The target is a glycosyltransferase involved in cell wall biosynthesis, from Bacillales, possibly just one domain of it.

Target sequence: MNNILLLTDKLITGGAEMYFCKLENHLKGENMTFYSAAATGELYHQIHNKHHFIPLSLKNHPANLYTLSKQVMKLDIDVIHANSFRMLLYSIAIKKITKKRMKLIYTKHNVTILEKKFPALFKKVLNQHVNQIIAVSNFEKDSLLQLGIRKDLIRTIYNGVDVKHFSFQQTQPKETLNIGILARLSKEKNHELFLKIANELKYVRNVMFYIAGDGPERDFIEKMIHDFKLNHKVKLLGNTSNPYEFICSMDLLLLTSLREVFPMVVIEAMASGTPIISVDVGGIKEAIIDDETGILVSHHSEKEFAKKIQLLHDNQNLRKCLGKAAREKVEKSFSLSNMIHSTLETYQY

Starting minibinder sequence: SLEENKELLKQLEDFFKEWENMDEPEQAFLFAENKDYDDDDEEDKEEKIEKAKDYDDVQLMNFFLAFFRTIFKEALEEYKEELKEEKK

A model of the two together, with the target as the first chain:
């Protein structure tokens, strides 16, 4: 019998926390029992099995270690799956306190400050104490390998998209080509480039640009729209409550980011069948196969993007082929079912 | 290897020295995860430090110091043993 504890810091809204809730909601297996532990927060309502939820204190770390050590022994926990580096340190401490034989699994969502400042310490913790590291992309796996983390500890498991929610919709021909970006309005998403692309194409008839999201760059974006005289060409929509609806209303999506690890918006657009033109940074080439499942641009160049937009504007059949191939790749490689299946395999002895 | 253990020990010394000069929010931030590579987490460093203040107290500081000493106890002893063999 395998008893699995999913462990994260706090149930606040964020990518790592939504990953945690996704696992809690969908993990099930023959002869497996799942428990979850976190400090409560706004995502607590997404926890399905509240009977197996262990509430933690936000600040009282000794009490948390005491509570978790008691529950690990009481529930006969075989596996702790830590969703952050801090919770990995908890898991190592619990293993030492209880002396219980347990498999420690760590999903690495983000770059830690510790690995940047003290890489030998970070390396030692992972190589010595962790049984399996889940990297959310091969880009992240390669970063861990460069730090000297043992290859046999690292498995790439992509965050999965719900292909039933992001269902395929083939775009229909329209007089106006709608081009969108769906992202937090932050510097790394590089809305400046999106606006330069729009400026490059501002005299092209039947092309419109849409920005969905909010964030600290809002005022800068509004100023650029005004300075480029793009008020009738670019629409700033604010946050959307329905990302799928926005994605499906666009004929093309752009990703202009300075940095990415594995952006969910790319997988969501591919699942929906909306063609995407993206810079080739980070782990994006793991999802997008250039000229097959999407379009990759080598540089942050508005002229390169504009050229690819014109190509797709002129070729409706190419847009349809890209969307269909992208959907097929997501179903094969980036589905929620694949994520859950692969994660369950890491819990096996 | 001896060279890897020398680097580890040097980083342990630097870690504890820097730790003593950090305030509690900075100490908590050291273990925070930087989400610059995740498009769903775009908080800046100052915002992450501000959030880390929810963890800043004497208990947190003492926990991490003791925890790191415990985790690296074996590495420290191994390095001391290797150093004794080198002097022979």
């Amino acid at each position: 019998m395998n008893n699995i504890l999913l462990l994260t810091d706090k149930l606040i809204t964020g990518g790592a926390e939504m990953y945690f809730c996704k696992l809690e909601n969908h993990l099930k297996g023959e002869n497996m029992t799942f428990y979850s532990a976190a400090a409560t927060g706004e995502l607590y309502h997404q926890i399905h099995n509240k009977h197996h939820f262990i509430p933690l204190s936000l600040k009282n770390h000794p009490a948390n270690l005491y509570t978790l050590s008691k529950q690990v022994m009481k529930l006969d926990i075989d596996v702790i799956h830590a969703n952050s580096f801090r919770m990995l340190l908890y898991s190592i401490a619990i293993k030492k306190i209880t002396k219980k034989r347990m498999k420690l699994i760590y999903t690495k969502h983000n770059v830690t400050i510790l690995e940047k400042k003290f890489p030998a310490l970070f390396k030692k913790v992972l190589n010595q104490h962790v049984n399996q590291i889940i990297a959310v992309s091969n880009f992240e796996k390669d970063s861990l390998l460069q730090l000297g983390i043992r290859k046999d500890l690292i498995r790439t498991i992509y965050n999965g998209v719900d292909v039933k929610h992001f269902s395929f919709q083939q775009t229909q021909p329209k007089e106006t080509l709608n081009i969108g970006i769906l992202a937090r309005l932050s510097k790394e998403k590089n809305h400046e480039l999106f606006l330069k692309i729009a400026n490059e194409l501002k005299y092209v008839r039947n092309v419109m640009f849409y920005i969905a999201g909010d964030g600290p760059e809002r005022d800068f974006i509004e100023k650029m729209i005004h300075d480029f005289k793009l008020n009738h060409k670019v629409k700033l929509l604010g946050n959307t409550s329905n990302p799928y609806e926005f994605i499906c209303s666009m004929d093309l999506l752009l990703l202009t980011s300075l940095r990415e690890v594995f952006p969910m918006v790319v997988i969501e657009a591919m699942a929906s069948g909306t063609p995407i033109i993206s810079v080739d940074v980070g782990g994006i080439k793991e999802a997008i196969i250039d000229d097959e499942t999407g379009i990759l641009v080598s540089h942050h160049s508005e002229k390169e993007f504009a050229k690819k937009i014109q190509l797709l504007h002129d070729n409706q059949n190419l847009r349809k082929c890209l969307g269909k191939a992208a959907r097929e790749k997501v179903e094969k490689s980036f589905s929620l079912s694949n994520m859950i299946h692969s994660t369950l395999e890491t819990y096996q002895y | 290897s001896l060279e890897e253990n020398k680097e580890l020990l040097k980083q342990l010394e630097d870690f504890f020295k820097e730790w003593e000069n950090m305030d509690e929010p900075e100490q908590a931030f050291l273990f925070a995860e930087n989400k610059d590579y995740d498009d769903d987490d775009e908080e800046d460093k100052e915002e992450k430090i501000e959030k880390a203040k929810d963890y800043d107290d004497v208990q947190l500081m003492n926990f991490f110091l003791a925890f790191f000493r415990t985790i690296f106890k074996e590495a420290l002893e191994e390095y001391k043993e290797e150093l004794k063999e080198e002097k022979k």

Every structure and binding outcome here comes from prediction, and none from measurement.

In a word or two, what is the predicted binding consequence of swapping the binder's Phe29 to Tyr and Ala52 to Gln?

Result: Large improvement. The starting binder has no reliable placement on the target. Now Tyr29, in its second helix, rests against the target's Ile113, and Gln52, in the third, hydrogen bonds to the target's Arg86. An amide can accept a bond from arginine where alanine's methyl cannot, though neither swap is tested alone. This becomes the working design.

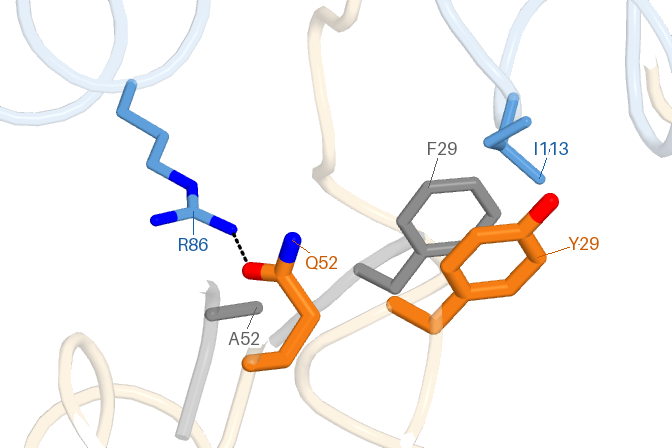
Phe29 to Tyr and Ala52 to Gln beside Arg86 and Ile113, with old side chains gray, new ones orange and target residues blue. Throughout, dashed lines are the polar contacts of just the one model drawn; the discussion ignores those that don't recur across predictions.

How does predicted binding shift, if at all, with Glu7 to Lys and Phe67 to Met?

Result: It hardly shifts. Position 7, in the first helix, only grazes the target's Ala120 with either charge. In the fourth helix, Met67 keeps the target's Leu89 and Ile92 but gives up the ring's contacts with Lys96, Val125 and His129. The binder's Gln11 gains a hydrogen bond to the target's Leu121 backbone, perhaps compensating. Neither swap is kept.

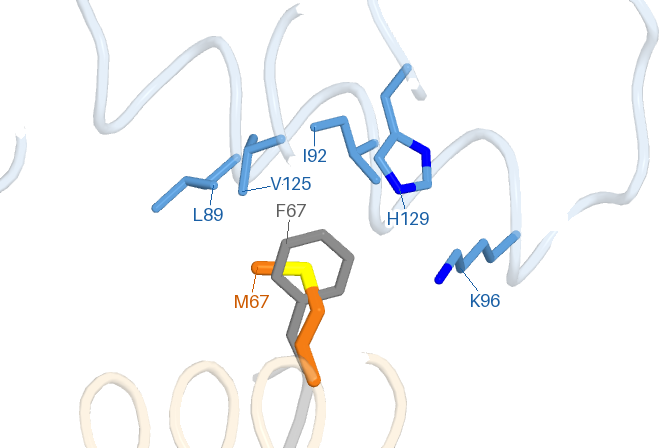
Phe67 to Met, with the target's Leu89, Ile92, Lys96, Val125 and His129.

Do Phe15 to Trp and Glu33 to Asp make the binder stickier in the model?

Result: No, far less sticky. Phe15, in the first helix, lay against the target's Phe118 and Leu121. Glu33, in a loop, hydrogen bonded to the target's Phe85 backbone and touched Asn110 and Thr112. The variant has no dependable pose. Tryptophan may be too bulky, or aspartate too short to reach, and both are dropped.

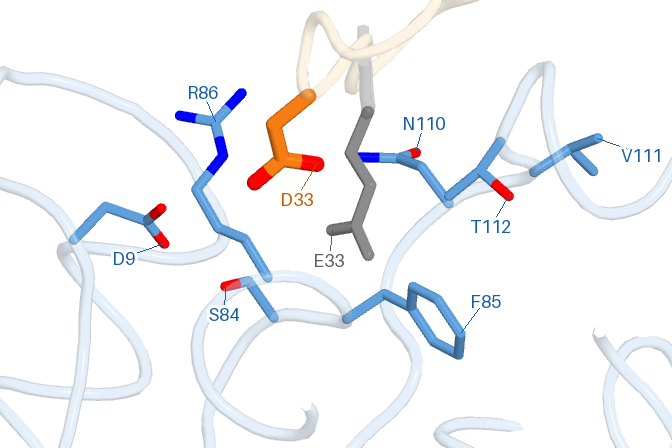
Glu33 to Asp, near the target's Phe85, Asn110 and Thr112.

Are Phe15 to Leu and Glu74 to Pro predicted to help or hurt?

Result: They hurt badly. Again the binder cannot be placed with confidence. Leucine is hydrophobic but offers the target's Phe118 no aromatic partner. Proline cannot make Glu74's hydrogen bond to the target's Gln128, and may also distort the fourth helix. The working design stands.

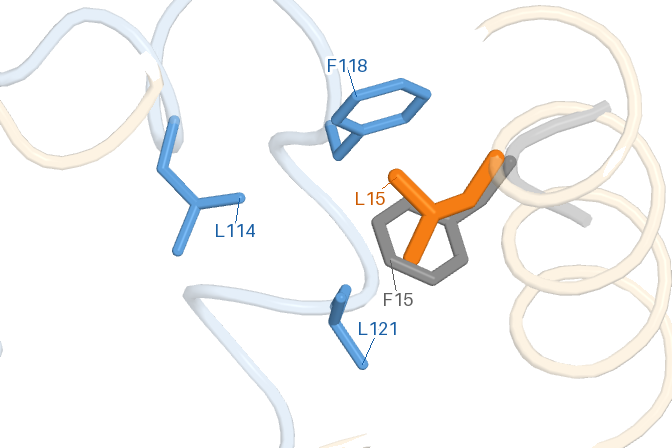
Phe15 to Leu, with the target's Leu114, Phe118 and Leu121.

What happens to predicted affinity when Asn34 to Asp and Asp54 to Glu are introduced?

Result: Affinity rises. In the loop, Asn34 only brushed the target's Val111, whereas Asp34 forms a backbone-to-backbone hydrogen bond with it. The longer Glu54, in the third helix, skims the target's Lys10 and Leu58 as well as Lys59. The binder's Glu18 and Tyr37 gain packing, while its Phe67 leaves the target's Leu89. Since the new bond uses main-chain atoms, the loop may simply sit better. Both swaps join the working design.

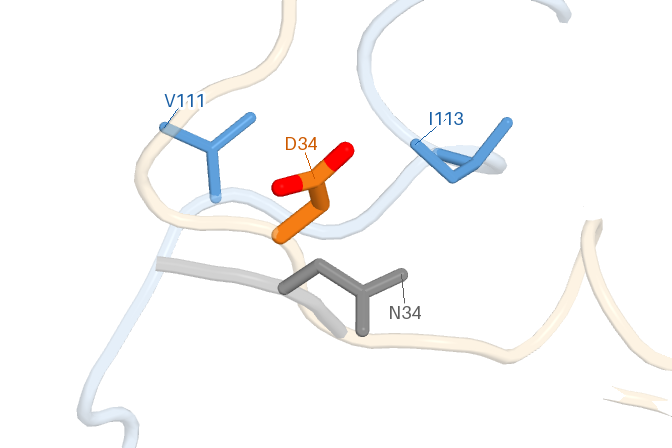
Asn34 to Asp, with the target's Val111 and Ile113.

Briefly, what is the computed binding consequence of Leu8 to Ala and Asp34 to Met?

Result: Steep decline. Leu8, in the first helix, covered the target's Ala120, Leu121 and Lys124, but little alanine reaches only Lys124. Met34 keeps the backbone bond and adds packing on the target's Val111, Ile113 and Lys116. However, the pose moves, and the binder's Glu4 loses its salt bridge to the target's Lys123. A loosened first helix may outweigh the loop's gains. Both swaps are discarded.

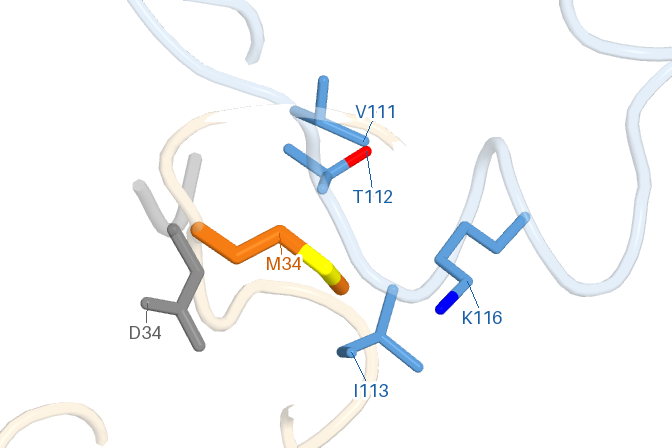
Asp34 to Met, with the target's Val111, Thr112, Ile113 and Lys116.

Which way, if any, does modelled binding shift with Leu8 to Gln and Gln11 to Glu?

Result: It shifts sharply downward. No trustworthy pose remains. Gln11 lay along the target's Phe118, Pro119 and Ala120 and hydrogen bonded to the Ala120 backbone. Glutamate has the same shape but brings a charge and lacks the amide's donor group, while Gln8 puts a polar tip on a greasy patch. Either could be responsible, and neither stays.

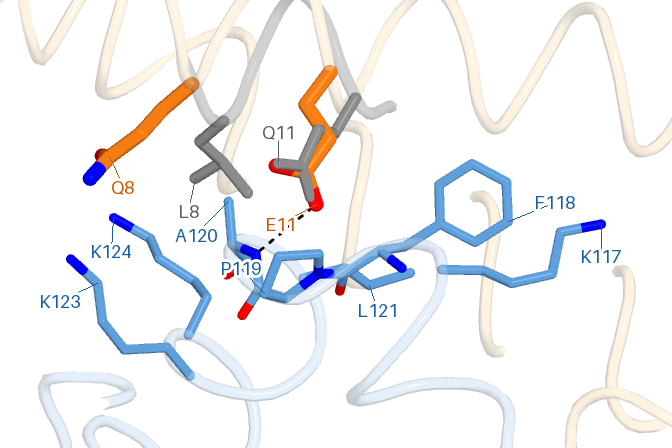
Leu8 to Gln and Gln11 to Glu, along the target's Lys117 to Leu121, Lys123 and Lys124.

Is the binder expected to be stickier with Glu33 to Gln and Tyr55 to Arg?

Result: No, much less sticky. The model no longer settles on a placement. Glu33 hydrogen bonded to the target's Tyr106 and Phe85 backbone, and neutral glutamine may be a poorer acceptor. Tyr55, in the third helix, leaned on the target's Arg86, which would probably repel another arginine. The working design is unchanged.

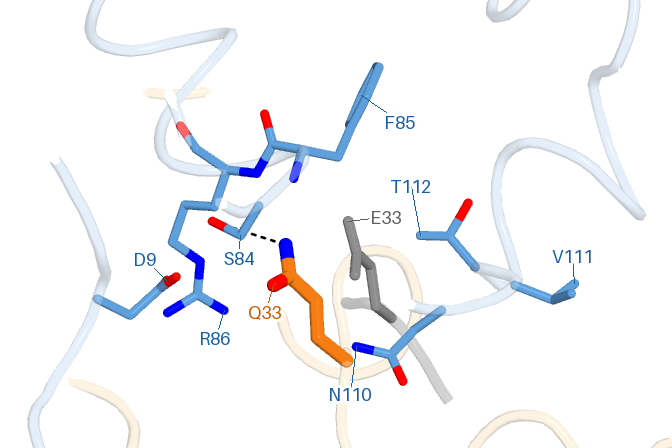
Glu33 to Gln, near the target's Ser84, Phe85 and Thr112.

Do Leu8 to His and Gln11 to Arg help or hurt predicted binding?

Result: They hurt greatly. The pose becomes uncertain. Histidine is more polar than the leucine that covered the target's Ala120 and Leu121, and arginine brings length and positive charge to a stretch flanked by lysines. That stretch seems to prefer the original uncharged pair, although the two positions are not separated here. Both swaps are set aside.

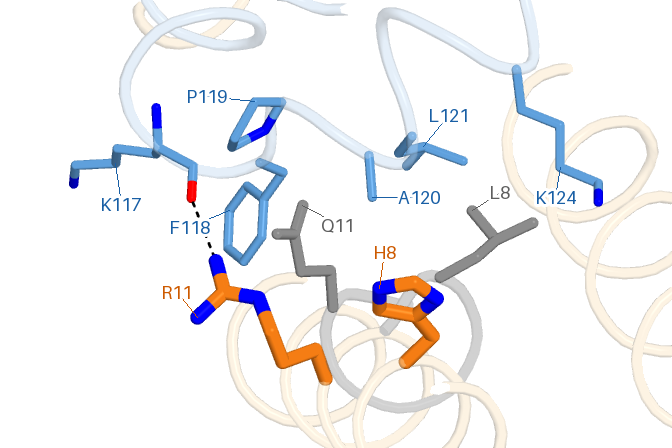
Leu8 to His and Gln11 to Arg, with the target's Lys117 to Leu121 and Lys124.

What becomes of computed affinity with Ala32 to Gly and Phe68 to Tyr?

Result: Affinity falls a long way. No convincing pose is found. The backbone of Ala32, in the loop, bonded to that of the target's Ile113, and glycine could make this segment too flexible. Phe68, in the fourth helix, sat on the target's Leu121 and Val125, which offer no polar side chain for a hydroxyl. Neither swap is retained.

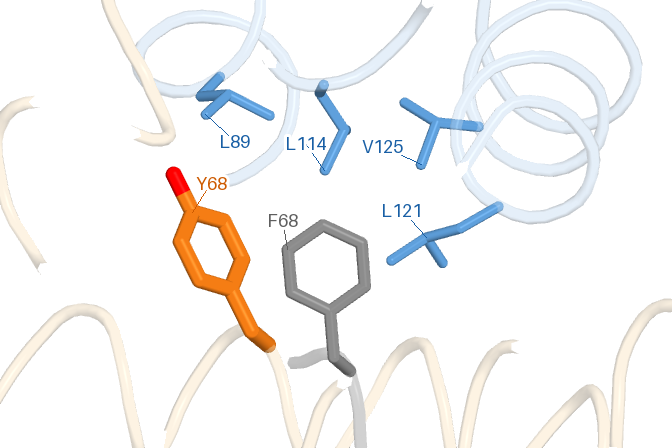
Phe68 to Tyr, with the target's Leu89, Leu114, Leu121 and Val125.

How would you sum up the predicted effect of Asp34 to Glu and Tyr55 to Trp?

Result: Large decline. Glu34 keeps its backbone bond and adds a salt bridge to the target's Lys116. Trp55 spreads from the target's Arg86 onto Asp9, Lys10 and Leu58. Yet the binder's Phe31 leaves the target's Phe85, and its Glu33 loses the bond to Tyr106. The larger side chains may gain their contacts by unseating others. The working design remains.

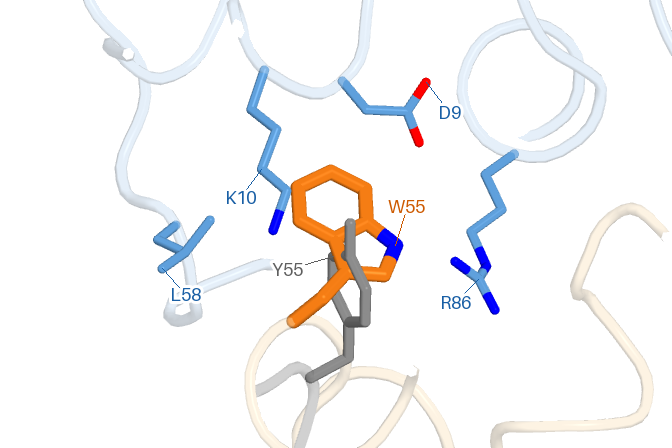
Tyr55 to Trp, with the old binder overlaid on the new pose beside the target's Asp9, Lys10, Leu58 and Arg86.

Can you say how predicted binding shifts, if at all, with Asp36 to His and Phe68 to Met?

Result: It shifts far downward. In the loop, His36 removes a like-charge encounter with the target's Glu188 and adds contact with Arg259. But Met68 holds only the target's Leu121, letting go of Val125, and the binder's Glu33 again loses the target's Tyr106. Reduced hydrophobic cover may cost more than the charge relief returns. Both swaps are left behind.

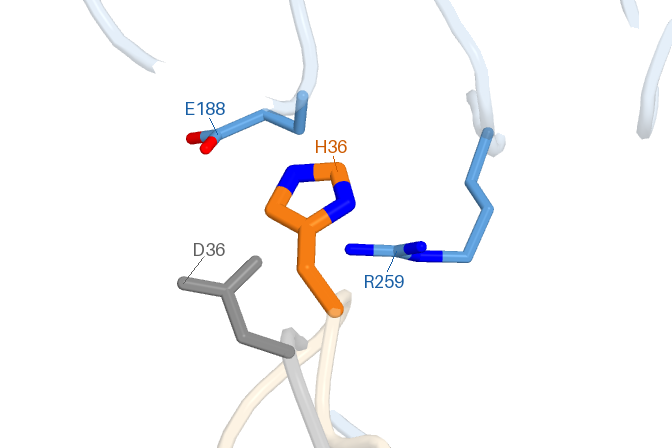
Asp36 to His, with the target's Glu188 and Arg259.

Do Phe15 to Asp and Gln59 to Ile give a stickier binder in the prediction?

Result: No, a far less sticky one. Asp15 still touches the target's Phe118 but not Leu121, and a carboxylate is ill suited to either. Ile59, in the fourth helix, loses glutamine's contact with the target's Pro62. The first helix picks up some packing, but its Leu8 slips off the target's Leu121 and Lys124, and the Glu4 salt bridge breaks. Neither swap carries forward.

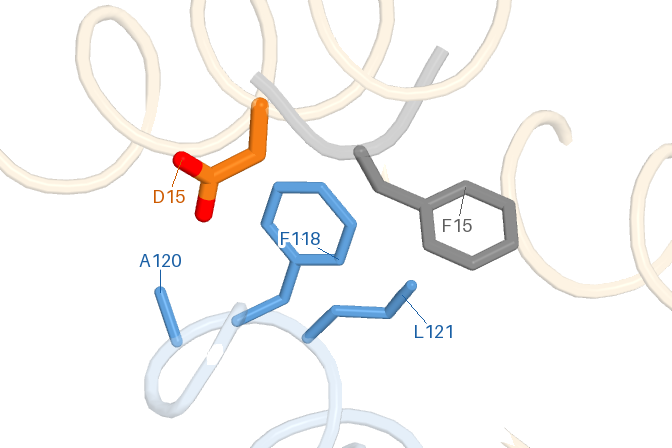
Phe15 to Asp, with the old binder overlaid on the new pose beside the target's Phe118, Ala120 and Leu121.

In the model, do Ala32 to Tyr and Thr70 to Glu help or hurt?

Result: They help. Tyr32 preserves the backbone bond to the target's Ile113. Thr70, in the fourth helix, had no consistent partner, whereas the longer, negatively charged Glu70 forms a salt bridge with the target's Lys96. That is a plausible source of the gain, but the swaps arrive together. Both enter the working design.

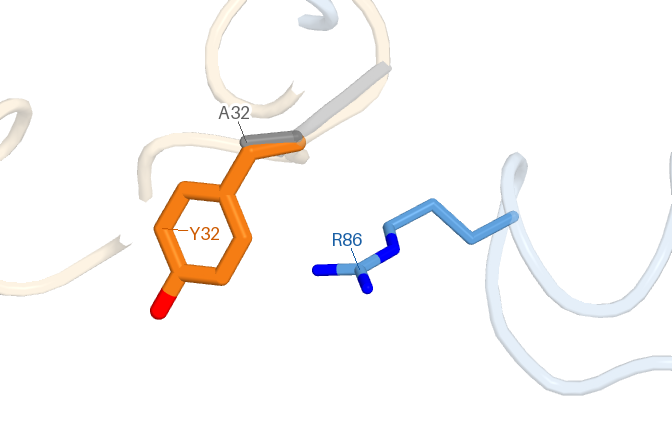
Ala32 to Tyr, with the target's Arg86.

What happens to expected affinity when Lys35 to Pro is introduced?

Result: Affinity rises. Both side chains lie against the target's Asn110, so the local contact does not explain it. Elsewhere, the binder's Leu30 gains packing on the target's Phe118, and the backbone of its Tyr55 bonds to His61. Proline may stiffen the loop in a shape that fits. This swap stands alone, so it earns the credit, and it is kept.

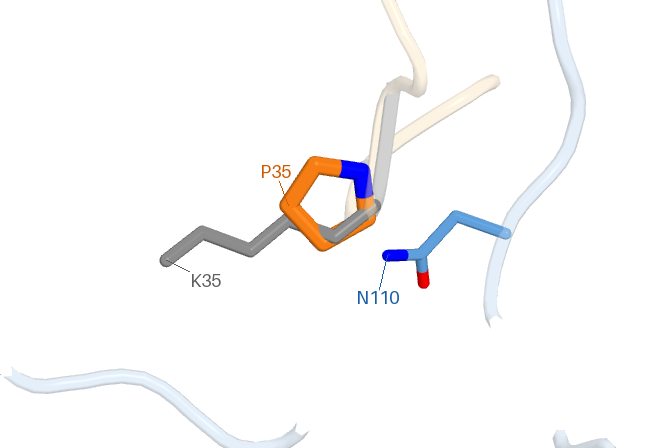
Lys35 to Pro, with the target's Asn110.

In brief, what is the modelled binding consequence of Ala28 to Trp and Tyr37 to Ile?

Result: Major decline. Trp28, in the second helix, keeps its backbone bond to the target's Arg86 and adds packing there and on His61. Ile37, in the loop, still touches the target's Val111, Ile113 and Lys116 but loses the backbone bond to Arg259. The binder's Leu8 and Phe67 also leave the target's Leu121 and Val125, respectively, suggesting that it is pushed out of position. Both swaps are dropped.

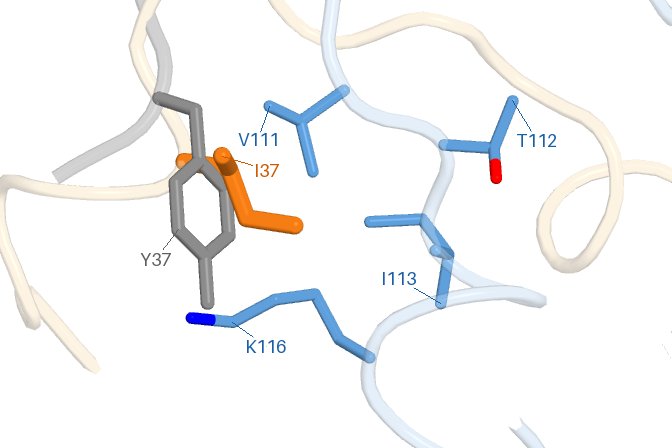
Tyr37 to Ile, with the target's Val111, Thr112, Ile113 and Lys116.

The best design overall carries Phe29 to Tyr, Ala32 to Tyr, Asn34 to Asp, Lys35 to Pro, Ala52 to Gln, Asp54 to Glu and Thr70 to Glu. It has a confident modelled interface and is predicted to bind far better than the start.

Final sequence: SLEENKELLKQLEDFFKEWENMDEPEQAYLFYEDPDYDDDDEEDKEEKIEKQKEYDDVQLMNFFLAFFREIFKEALEEYKEELKEEKK

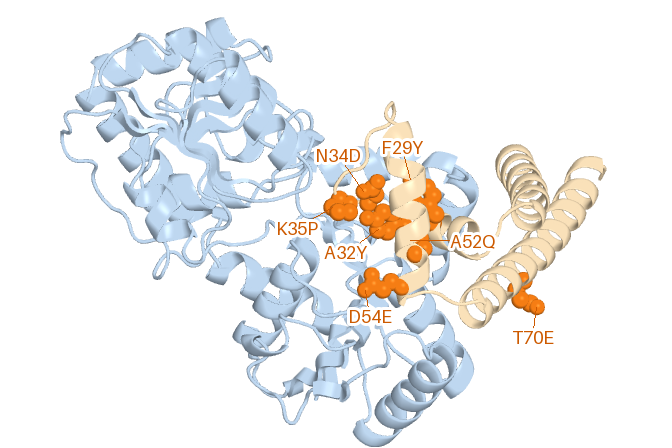
The whole final complex, with the target pale blue, the binder pale orange and side chains that differ from the start as orange spheres.

What, then, does this target want? The predictions favor hydrophobic cover for its Phe118, Leu121 and Val125, supplied by the binder's Leu8, Phe15 and Phe68, with neutral Gln11 bonding to the target's Ala120 backbone. The binder's Phe31, Phe64 and Phe67 cover the target's Leu89, though position 67 appears to tolerate methionine.

They also favor a firm binder loop whose backbone at 32 and 34 pairs with the target's Ile113 and Val111, with Tyr29 and Tyr37 alongside, a full-length carboxylate at 33 and proline at 35. The target's Arg86 suits polar and acidic partners, here Gln52 and Asp56. Other binder acids meet the target's positive charges, as Glu4 does with Lys123 and Asp38 with Arg259, although the Glu70 bridge is not evident in the final model.

With the caution that these swaps came in pairs, the predictions argue against replacing the binder's residues at 8, 11, 15, 33 and 68, against proline at 74, and against extra bulk at 28, 34 or 55, where new contacts came with losses elsewhere.